Researcher: The target is a MarR family transcriptional regulator.

Target sequence: MKARPEFRDRAEVDVTVLDALVGRPDDGMTVLELRAHVDADIDDIEDALSNLKADGLIDVNDEGGTLRIYPADRVVPDPTEQPETERSVIDSIRDRLGL

Starting nanobody: QVQLQESGGGLVQAGGSLTLSCAVSGLVSRVRKMGWFRQAPGKEREFVAAINLIFDPTYYTDSVKGRFTISRDNAKNTVFLQMNSLKPEDTAVYYCAAARYSYLKNVGDESEYDYWGQGTQVTVSS

In silico complex, binder last:
Amino acid sequence: MKARPEFRDRAEVDVTVLDALVGRPDDGMTVLELRAHVDADIDDIEDALSNLKADGLIDVNDEGGTLRIYPADRVVPDPTEQPETERSVIDSIRDRLGL
Amino acid sequence: QVQLQESGGGLVQAGGSLTLSCAVSGLVSRVRKMGWFRQAPGKEREFVAAINLIFDPTYYTDSVKGRFTISRDNAKNTVFLQMNSLKPEDTAVYYCAAARYSYLKNVGDESEYDYWGQGTQVTVSS
């Protein structure tokens, strides 16, 4: 699962980190788990986390001195959500079939 | 390169308060954790406090909890240590330290910190 489209116009590593978190939004990830999961330099991952935190796109929970990072709710797509363009196409097809 | 400069040390009576400052210069965007350590005469340097600069959690050694507060001012690239209810046993040279990475397994481990200041003396008289 990938972050919503409106949050993807940013550095590639930022998007890659955000997508990793969106893939397990309820479990979260530590920085070390992100190092193992994301194919990027640790410095680039740390920069991405700083950027995402500053933009309010991630949250953190402190679990006994270990920080777990979660995506903000607004970046996680709703599976039932449809782009407006797809809805318009669906409506056009429905009209042609006489529904 | 990162450079750290402590200030605010001095002589204070027991029960008093003092604020230490640590100004960060150079590649400040590469500093993701800051800490304070202290070394009393004849003792090993010990952990006092730390702050994660990405996510903001703070950590303290037990002997200072409730008396010391670590904080930051992002606009000035400065970290502070507010020391209240000072005791003679708080007498030490206080060092500011900075870490390149936000994750630390042992926040009190000196080897986790990449940059160090020169220290500022705090003396608490009875």

Modeller: The structures and binding effects discussed here are inferred by computation, and none is an experimental observation.

Researcher: Numbering sequentially along each chain, the first round makes Y103L in the binder's CDR3. What happens?

Modeller: Binding is predicted to stay about the same. The tyrosine rests against the target's V31, L32 and I42 and hydrogen-bonds to its R35, whereas leucine only grazes E46. The binder's R32 also loses its salt bridge to target D43. These losses cost surprisingly little, which suggests that the tyrosine adds little in this pose. The starting design remains the reference.

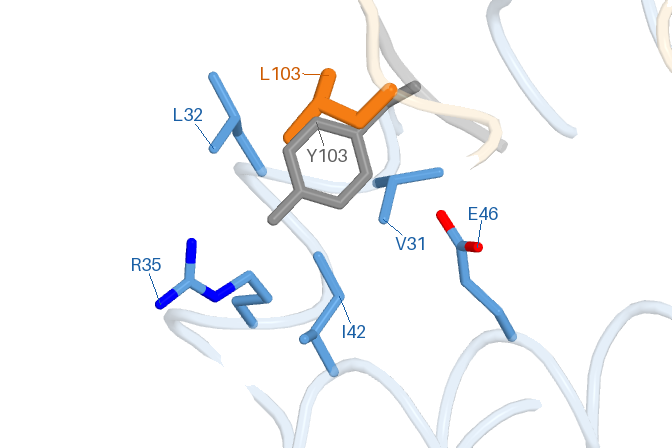
Y103L near target V31, L32, R35, I42 and E46, with the old side chain gray, the new one orange and target residues blue. The close-ups each come from a single predicted structure, whose polar contacts are dashed; the text follows the consensus of the predictions, so the two can differ.

Researcher: What about K33R, in CDR1?

Modeller: Predicted binding is essentially unchanged. Neither lysine nor arginine makes a lasting contact with the target here, and the swap keeps a long, positively charged side chain. K33 stays.

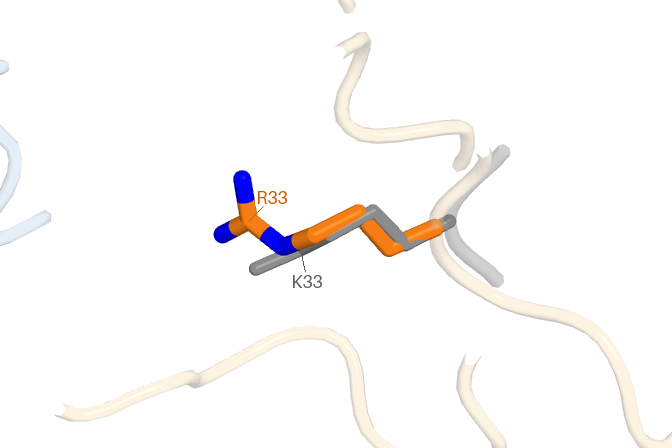
K33R, with no target residue close enough to be drawn.

Researcher: How do R100Y, Y101K and Y103G do together in CDR3?

Modeller: This variant is predicted to bind worse. In the reference, R100 pairs with the target's D43, Y101 lies against I42, and Y103 covers V31, L32 and I42 while bonding to R35. The edits remove a salt-bridging group, put a charge beside a hydrophobic residue and strip away a ring. Any of these could matter, but the variant has no reliable pose to inspect, and it is set aside.

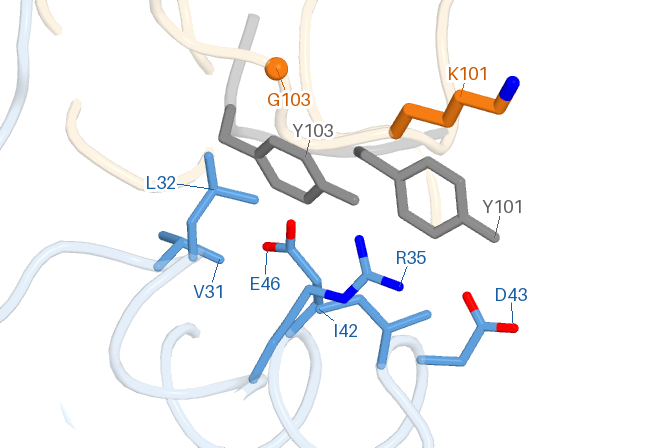
Y103G and Y101K laid onto the earlier design's pose, near target V31, L32, R35, I42, D43 and E46.

Researcher: And P57V, in CDR2?

Modeller: That edit is predicted to improve binding. Proline only brushes the target's D62 and L67, while valine settles against L67, on a strand. A branched hydrophobic side chain suits a leucine neighbour, and removing proline may also let the loop adjust. The gain comes even though binder R32 loses both its salt bridge to D43 and its hydrogen bond to that residue's backbone. The V57 design becomes the reference.

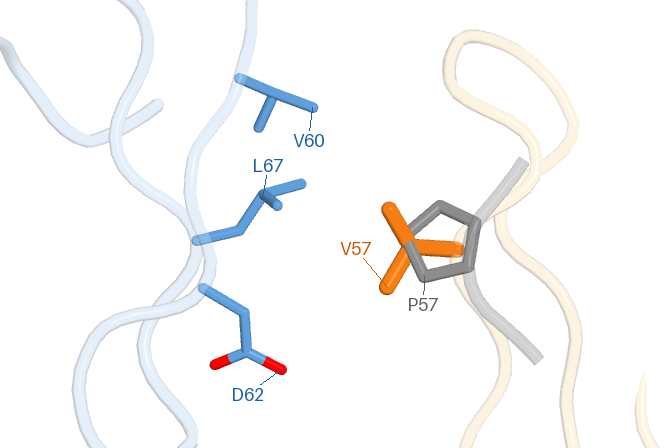
P57V beside target V60, D62 and L67.

Researcher: What does Y103F do on that background?

Modeller: It makes no appreciable difference to predicted binding. In this reference the tyrosine's packing partner is target V31, and phenylalanine keeps that contact, so the hydroxyl seems dispensable here. A salt bridge appears between binder R30 and target D47 without shifting the outcome. The reference keeps Y103.

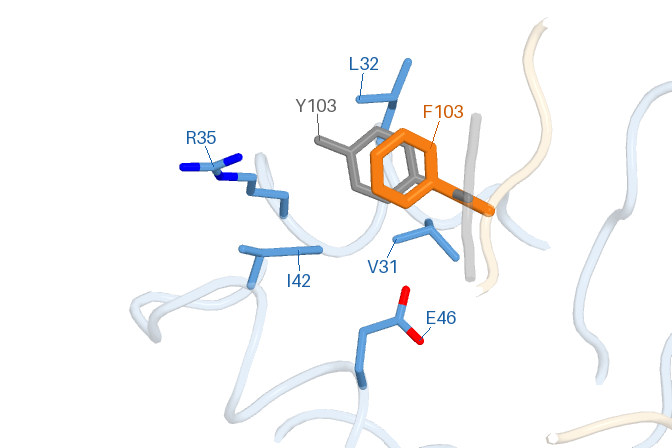
Y103F near target V31, L32, R35, I42 and E46.

Researcher: Next come I54Y, F55Y and V57L, all in CDR2.

Modeller: Together they are predicted to bind far more weakly. In the reference, I54 sits against L49 and S50 on a target helix, F55 nestles among K53, I58, V60, L67 and I69, and V57 touches L67. Every edit adds bulk, and the tyrosines bring hydroxyls to a largely nonpolar surface. Crowding is plausible, but the variant's placement is uncertain and no single edit can be blamed. None is kept.

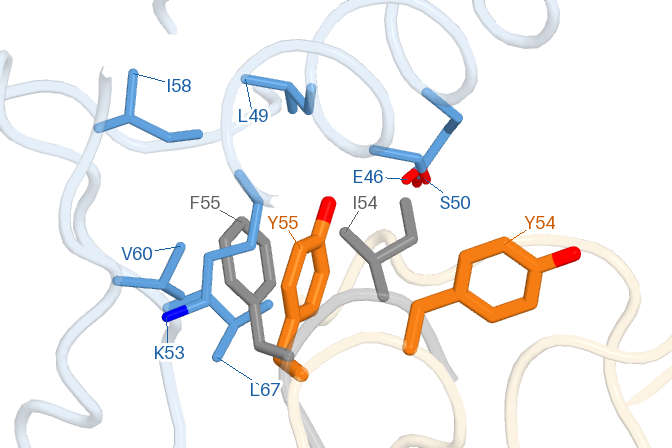
F55Y and I54Y with target E46, L49, S50, K53, I58, V60 and L67.

Researcher: How about I54L with Y101D and S102P?

Modeller: The combination is predicted to impair binding severely. Before the edits, Y101 leans on the target's I42 and E46, and S102 hydrogen-bonds to E46 through both backbone and side chain. Aspartate would put a negative charge near that glutamate, while proline has neither a backbone NH nor a hydroxyl to donate. Leucine also changes the shape presented to L49 and S50. With no dependable pose these remain possibilities, and the reference stands.

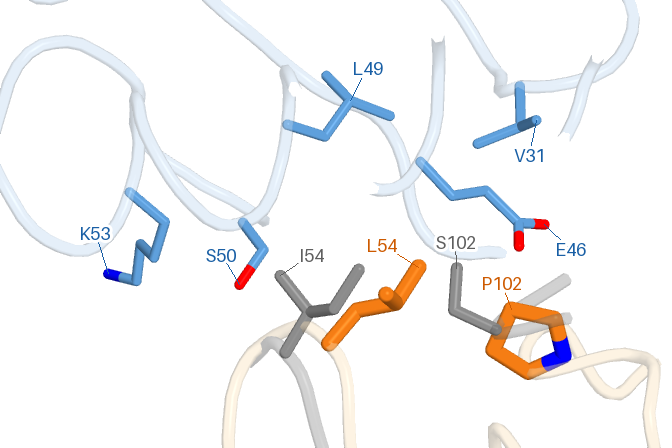
I54L and S102P near target V31, E46, L49, S50 and K53.

Researcher: What follows from F55N, R100T and S102N?

Modeller: This design is predicted to bind much worse. Asparagine is small and polar, a poor substitute for the F55 ring on the target's hydrophobic strand residues. Threonine cannot reproduce the R100 salt bridge to D43, and asparagine at 102 may not match serine's geometry at E46. The modelled arrangement is too doubtful to separate these effects, and all three edits are dropped.

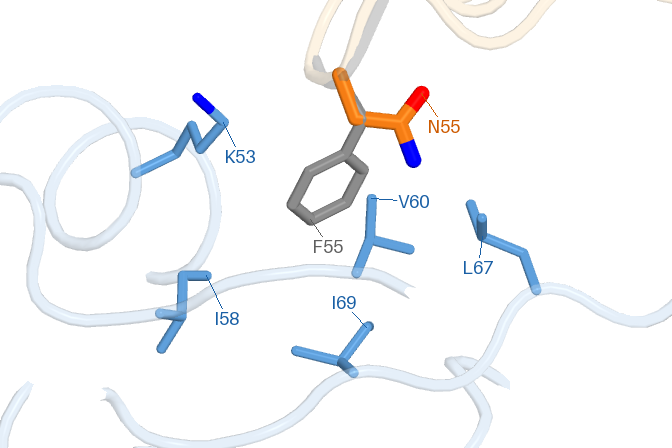
F55N laid onto the earlier design's pose, among target K53, I58, V60, L67 and I69.

Researcher: What about K33A, in CDR1?

Modeller: With alanine, the nanobody is predicted to bind more tightly. Neither residue holds a steady contact with the target, so the contacts don't explain the gain. Since arginine was neutral, shedding a long, charged side chain may help the neighbouring loops settle, though that is conjecture. A33 joins V57 in the reference.

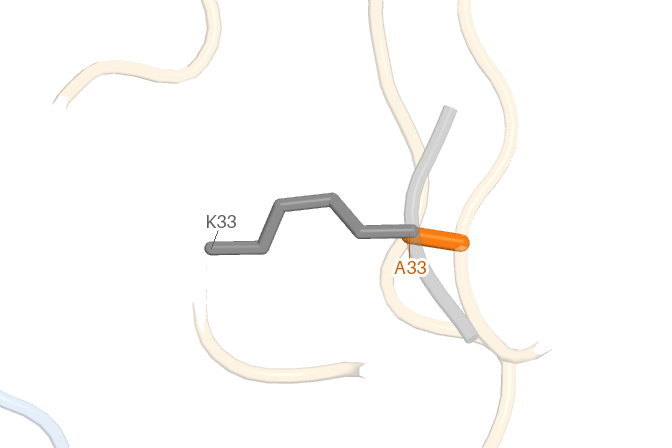
K33A, with no target residue near enough to show.

Researcher: Now V28I in CDR1, with Y103F and V107P in CDR3?

Modeller: The resulting design is predicted to bind better. Positions 28 and 107 have no persistent target contact before or after. At 103, tyrosine touches the target's V31 and L32, whereas phenylalanine keeps V31 and reaches V60, L67 and I69 on the strands. Binder F55 gives up I69 and picks up D59, while binder R32 regains its D43 salt bridge and lies against E46.

Y103F alone was neutral earlier, so the surrounding edits may help the ring find this position, but this round cannot apportion the credit. All three enter the reference.

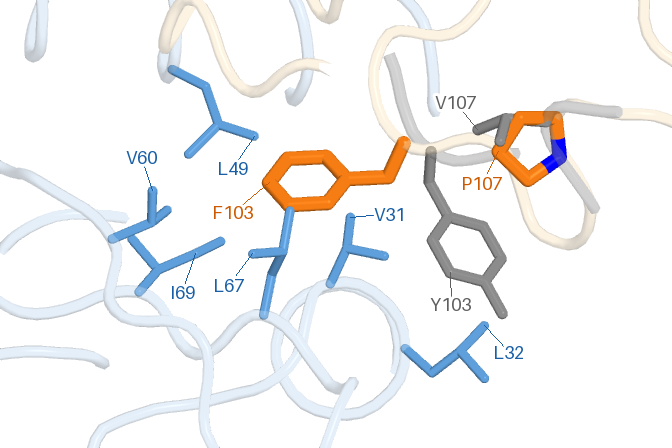
Y103F and V107P with target V31, L32, L49, V60, L67 and I69.

Researcher: What do R30K, F55Y and R100I do together?

Modeller: They are predicted to impair binding greatly. R30 in CDR1 lies against target D43 and forms a salt bridge with it; lysine keeps the charge but changes its reach and shape. F55 contacts K53, I58, D59 and V60, where an added hydroxyl may fit poorly. R100 has no stable target contact in this reference. The variant cannot be placed with confidence, and although F55Y has now appeared in two much weaker predicted binders, it had company both times. The reference is unchanged.

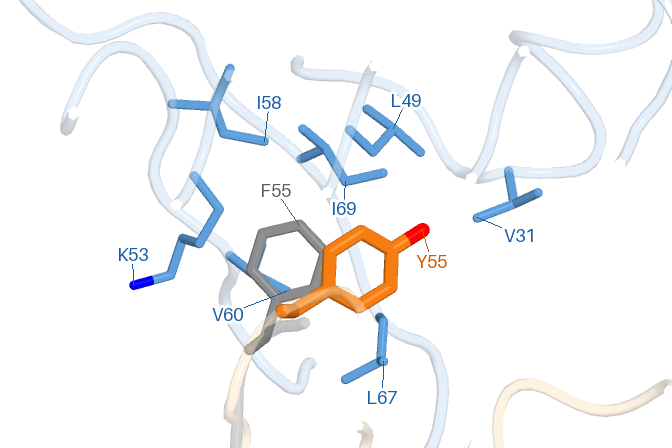
F55Y near target V31, L49, K53, I58, V60, L67 and I69.

Researcher: And F103E by itself?

Modeller: The glutamate variant is predicted to bind far more weakly. It still touches target V31 but loses V60, L67 and I69. Binder F55 recovers I69, and the salt bridge from binder R32 to D43 disappears. A carboxylate is probably ill suited to this hydrophobic patch, especially on an already acidic target. F103 stays.

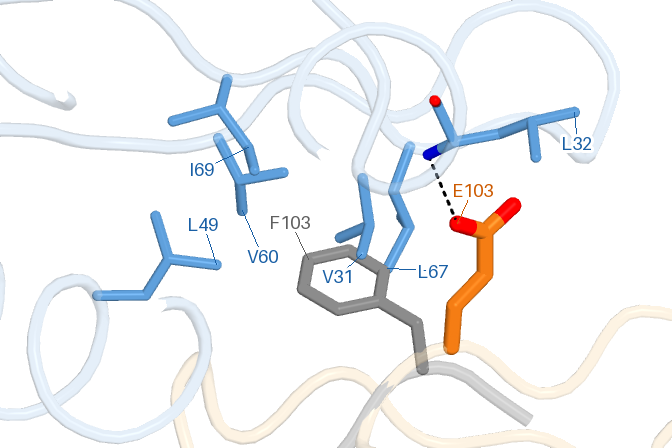
F103E with target V31, L32, L49, V60, L67 and I69.

Researcher: What is the effect of I54F, in CDR2?

Modeller: It is predicted to bind much worse. Isoleucine fits against the target helix at L49, S50 and K53, while the phenylalanine variant yields no trustworthy pose. Both are hydrophobic, so shape is the likely issue: a broad, rigid ring may not fit there. That agrees with the earlier variant containing I54Y, although it leaves the role of I54L unresolved. I54 is retained.

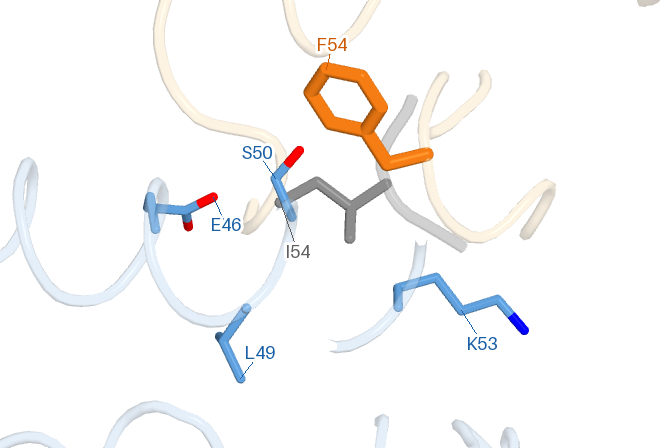
I54F beside target E46, L49, S50 and K53.

Researcher: How does F103S fare?

Modeller: Serine is predicted to impair binding sharply. Like glutamate, it keeps target V31 and loses V60, L67 and I69; again binder F55 takes up I69 and binder R32 loses its bridge to D43. Serine is uncharged, so the lost hydrophobic coverage seems costly even without a charge. The reference keeps phenylalanine.

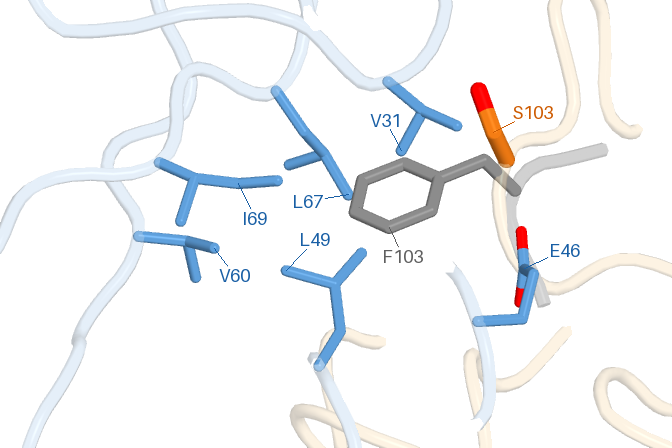
F103S near target V31, E46, L49, V60, L67 and I69.

Researcher: What about S102L, next door in CDR3?

Modeller: That design is predicted to bind far worse. Leucine preserves the backbone hydrogen bond to target E46, but replaces the side-chain bond with simple packing. Binder R32 switches its salt bridge from D43 to E46, and F103 loses V60. A small donor seems to suit this glutamate, and the extra bulk may also dislodge the adjacent ring. S102 stays.

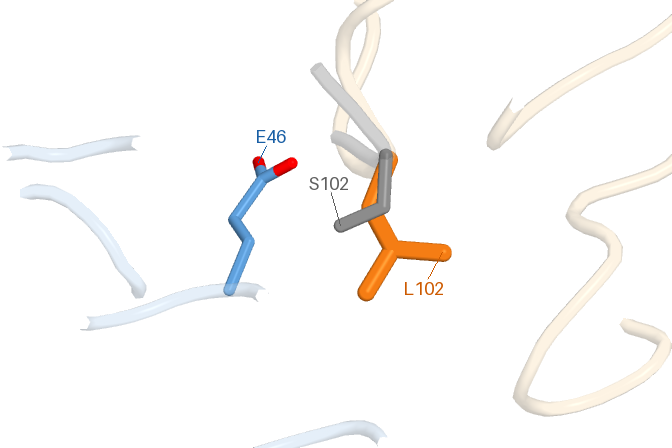
S102L beside target E46.

Researcher: And F103Y, restoring the starting residue?

Modeller: Tyrosine is predicted to bind more weakly, though the drop is smaller than with glutamate or serine. Its ring returns to target V31 and L32, leaving V60, L67 and I69, and binder F55 again picks up I69. The hydroxyl probably disfavours the position against the strands. This isolates a benefit of phenylalanine in the present background, one that was absent when the ring did not reach those residues. F103 remains.

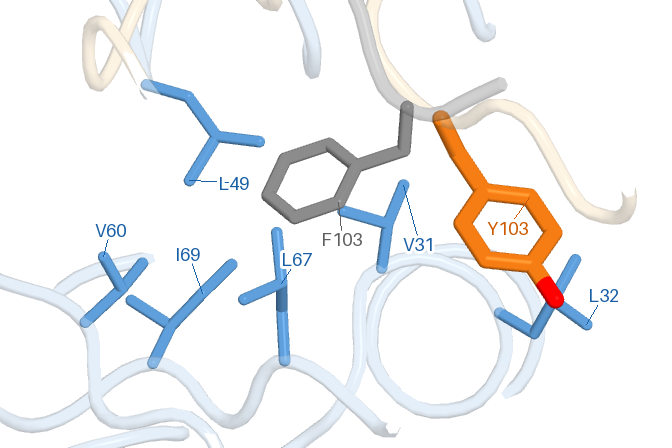
F103Y with target V31, L32, L49, V60, L67 and I69.

Researcher: Which design comes out best overall?

Modeller: The reference from round ten, carrying V28I, K33A, P57V, Y103F and V107P. It is predicted to bind far better than the starting nanobody, and its interface is modelled with confidence.

Final sequence: QVQLQESGGGLVQAGGSLTLSCAVSGLISRVRAMGWFRQAPGKEREFVAAINLIFDVTYYTDSVKGRFTISRDNAKNTVFLQMNSLKPEDTAVYYCAAARYSFLKNPGDESEYDYWGQGTQVTVSS

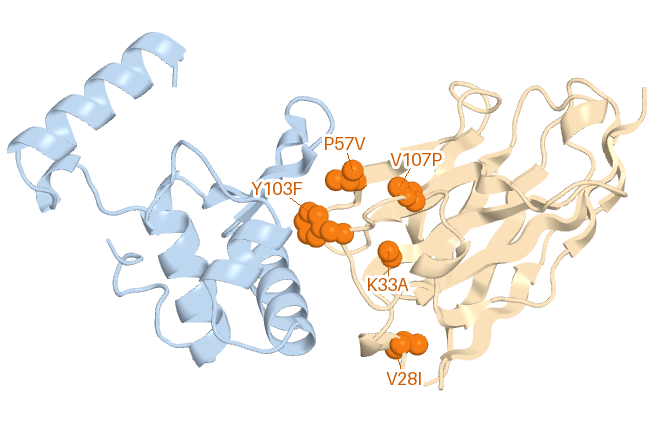
The whole final complex, with the target pale blue, the binder pale orange and side chains that differ from the start as orange spheres.

Researcher: So what does this target want from a binder?

Modeller: The predictions favor nonpolar coverage of its hydrophobic patch, with polar partners for the acidic helix alongside. Binder F103 spans target V31, V60, L67 and I69, F55 covers K53 and I58 through V60, and V57 meets L67. A compact aliphatic residue, I54, suits L49, S50 and K53.

On the acidic side, binder R30 pairs with D43, and R32 with D43 and D47, though these bridges shift between designs and neither arginine is edited alone. Y101 lies over I42 and E46, and S102 supplies a small side-chain donor as well as a backbone bond to E46. Away from the contacts, alanine is favored at 33.

The predictions argue against a ring at 54, a bulky hydrophobe at 102, and polar or charged groups at 103 once phenylalanine there reaches the strands. Replacing F55 or Y101 also looks risky, although that evidence comes only from combined edits.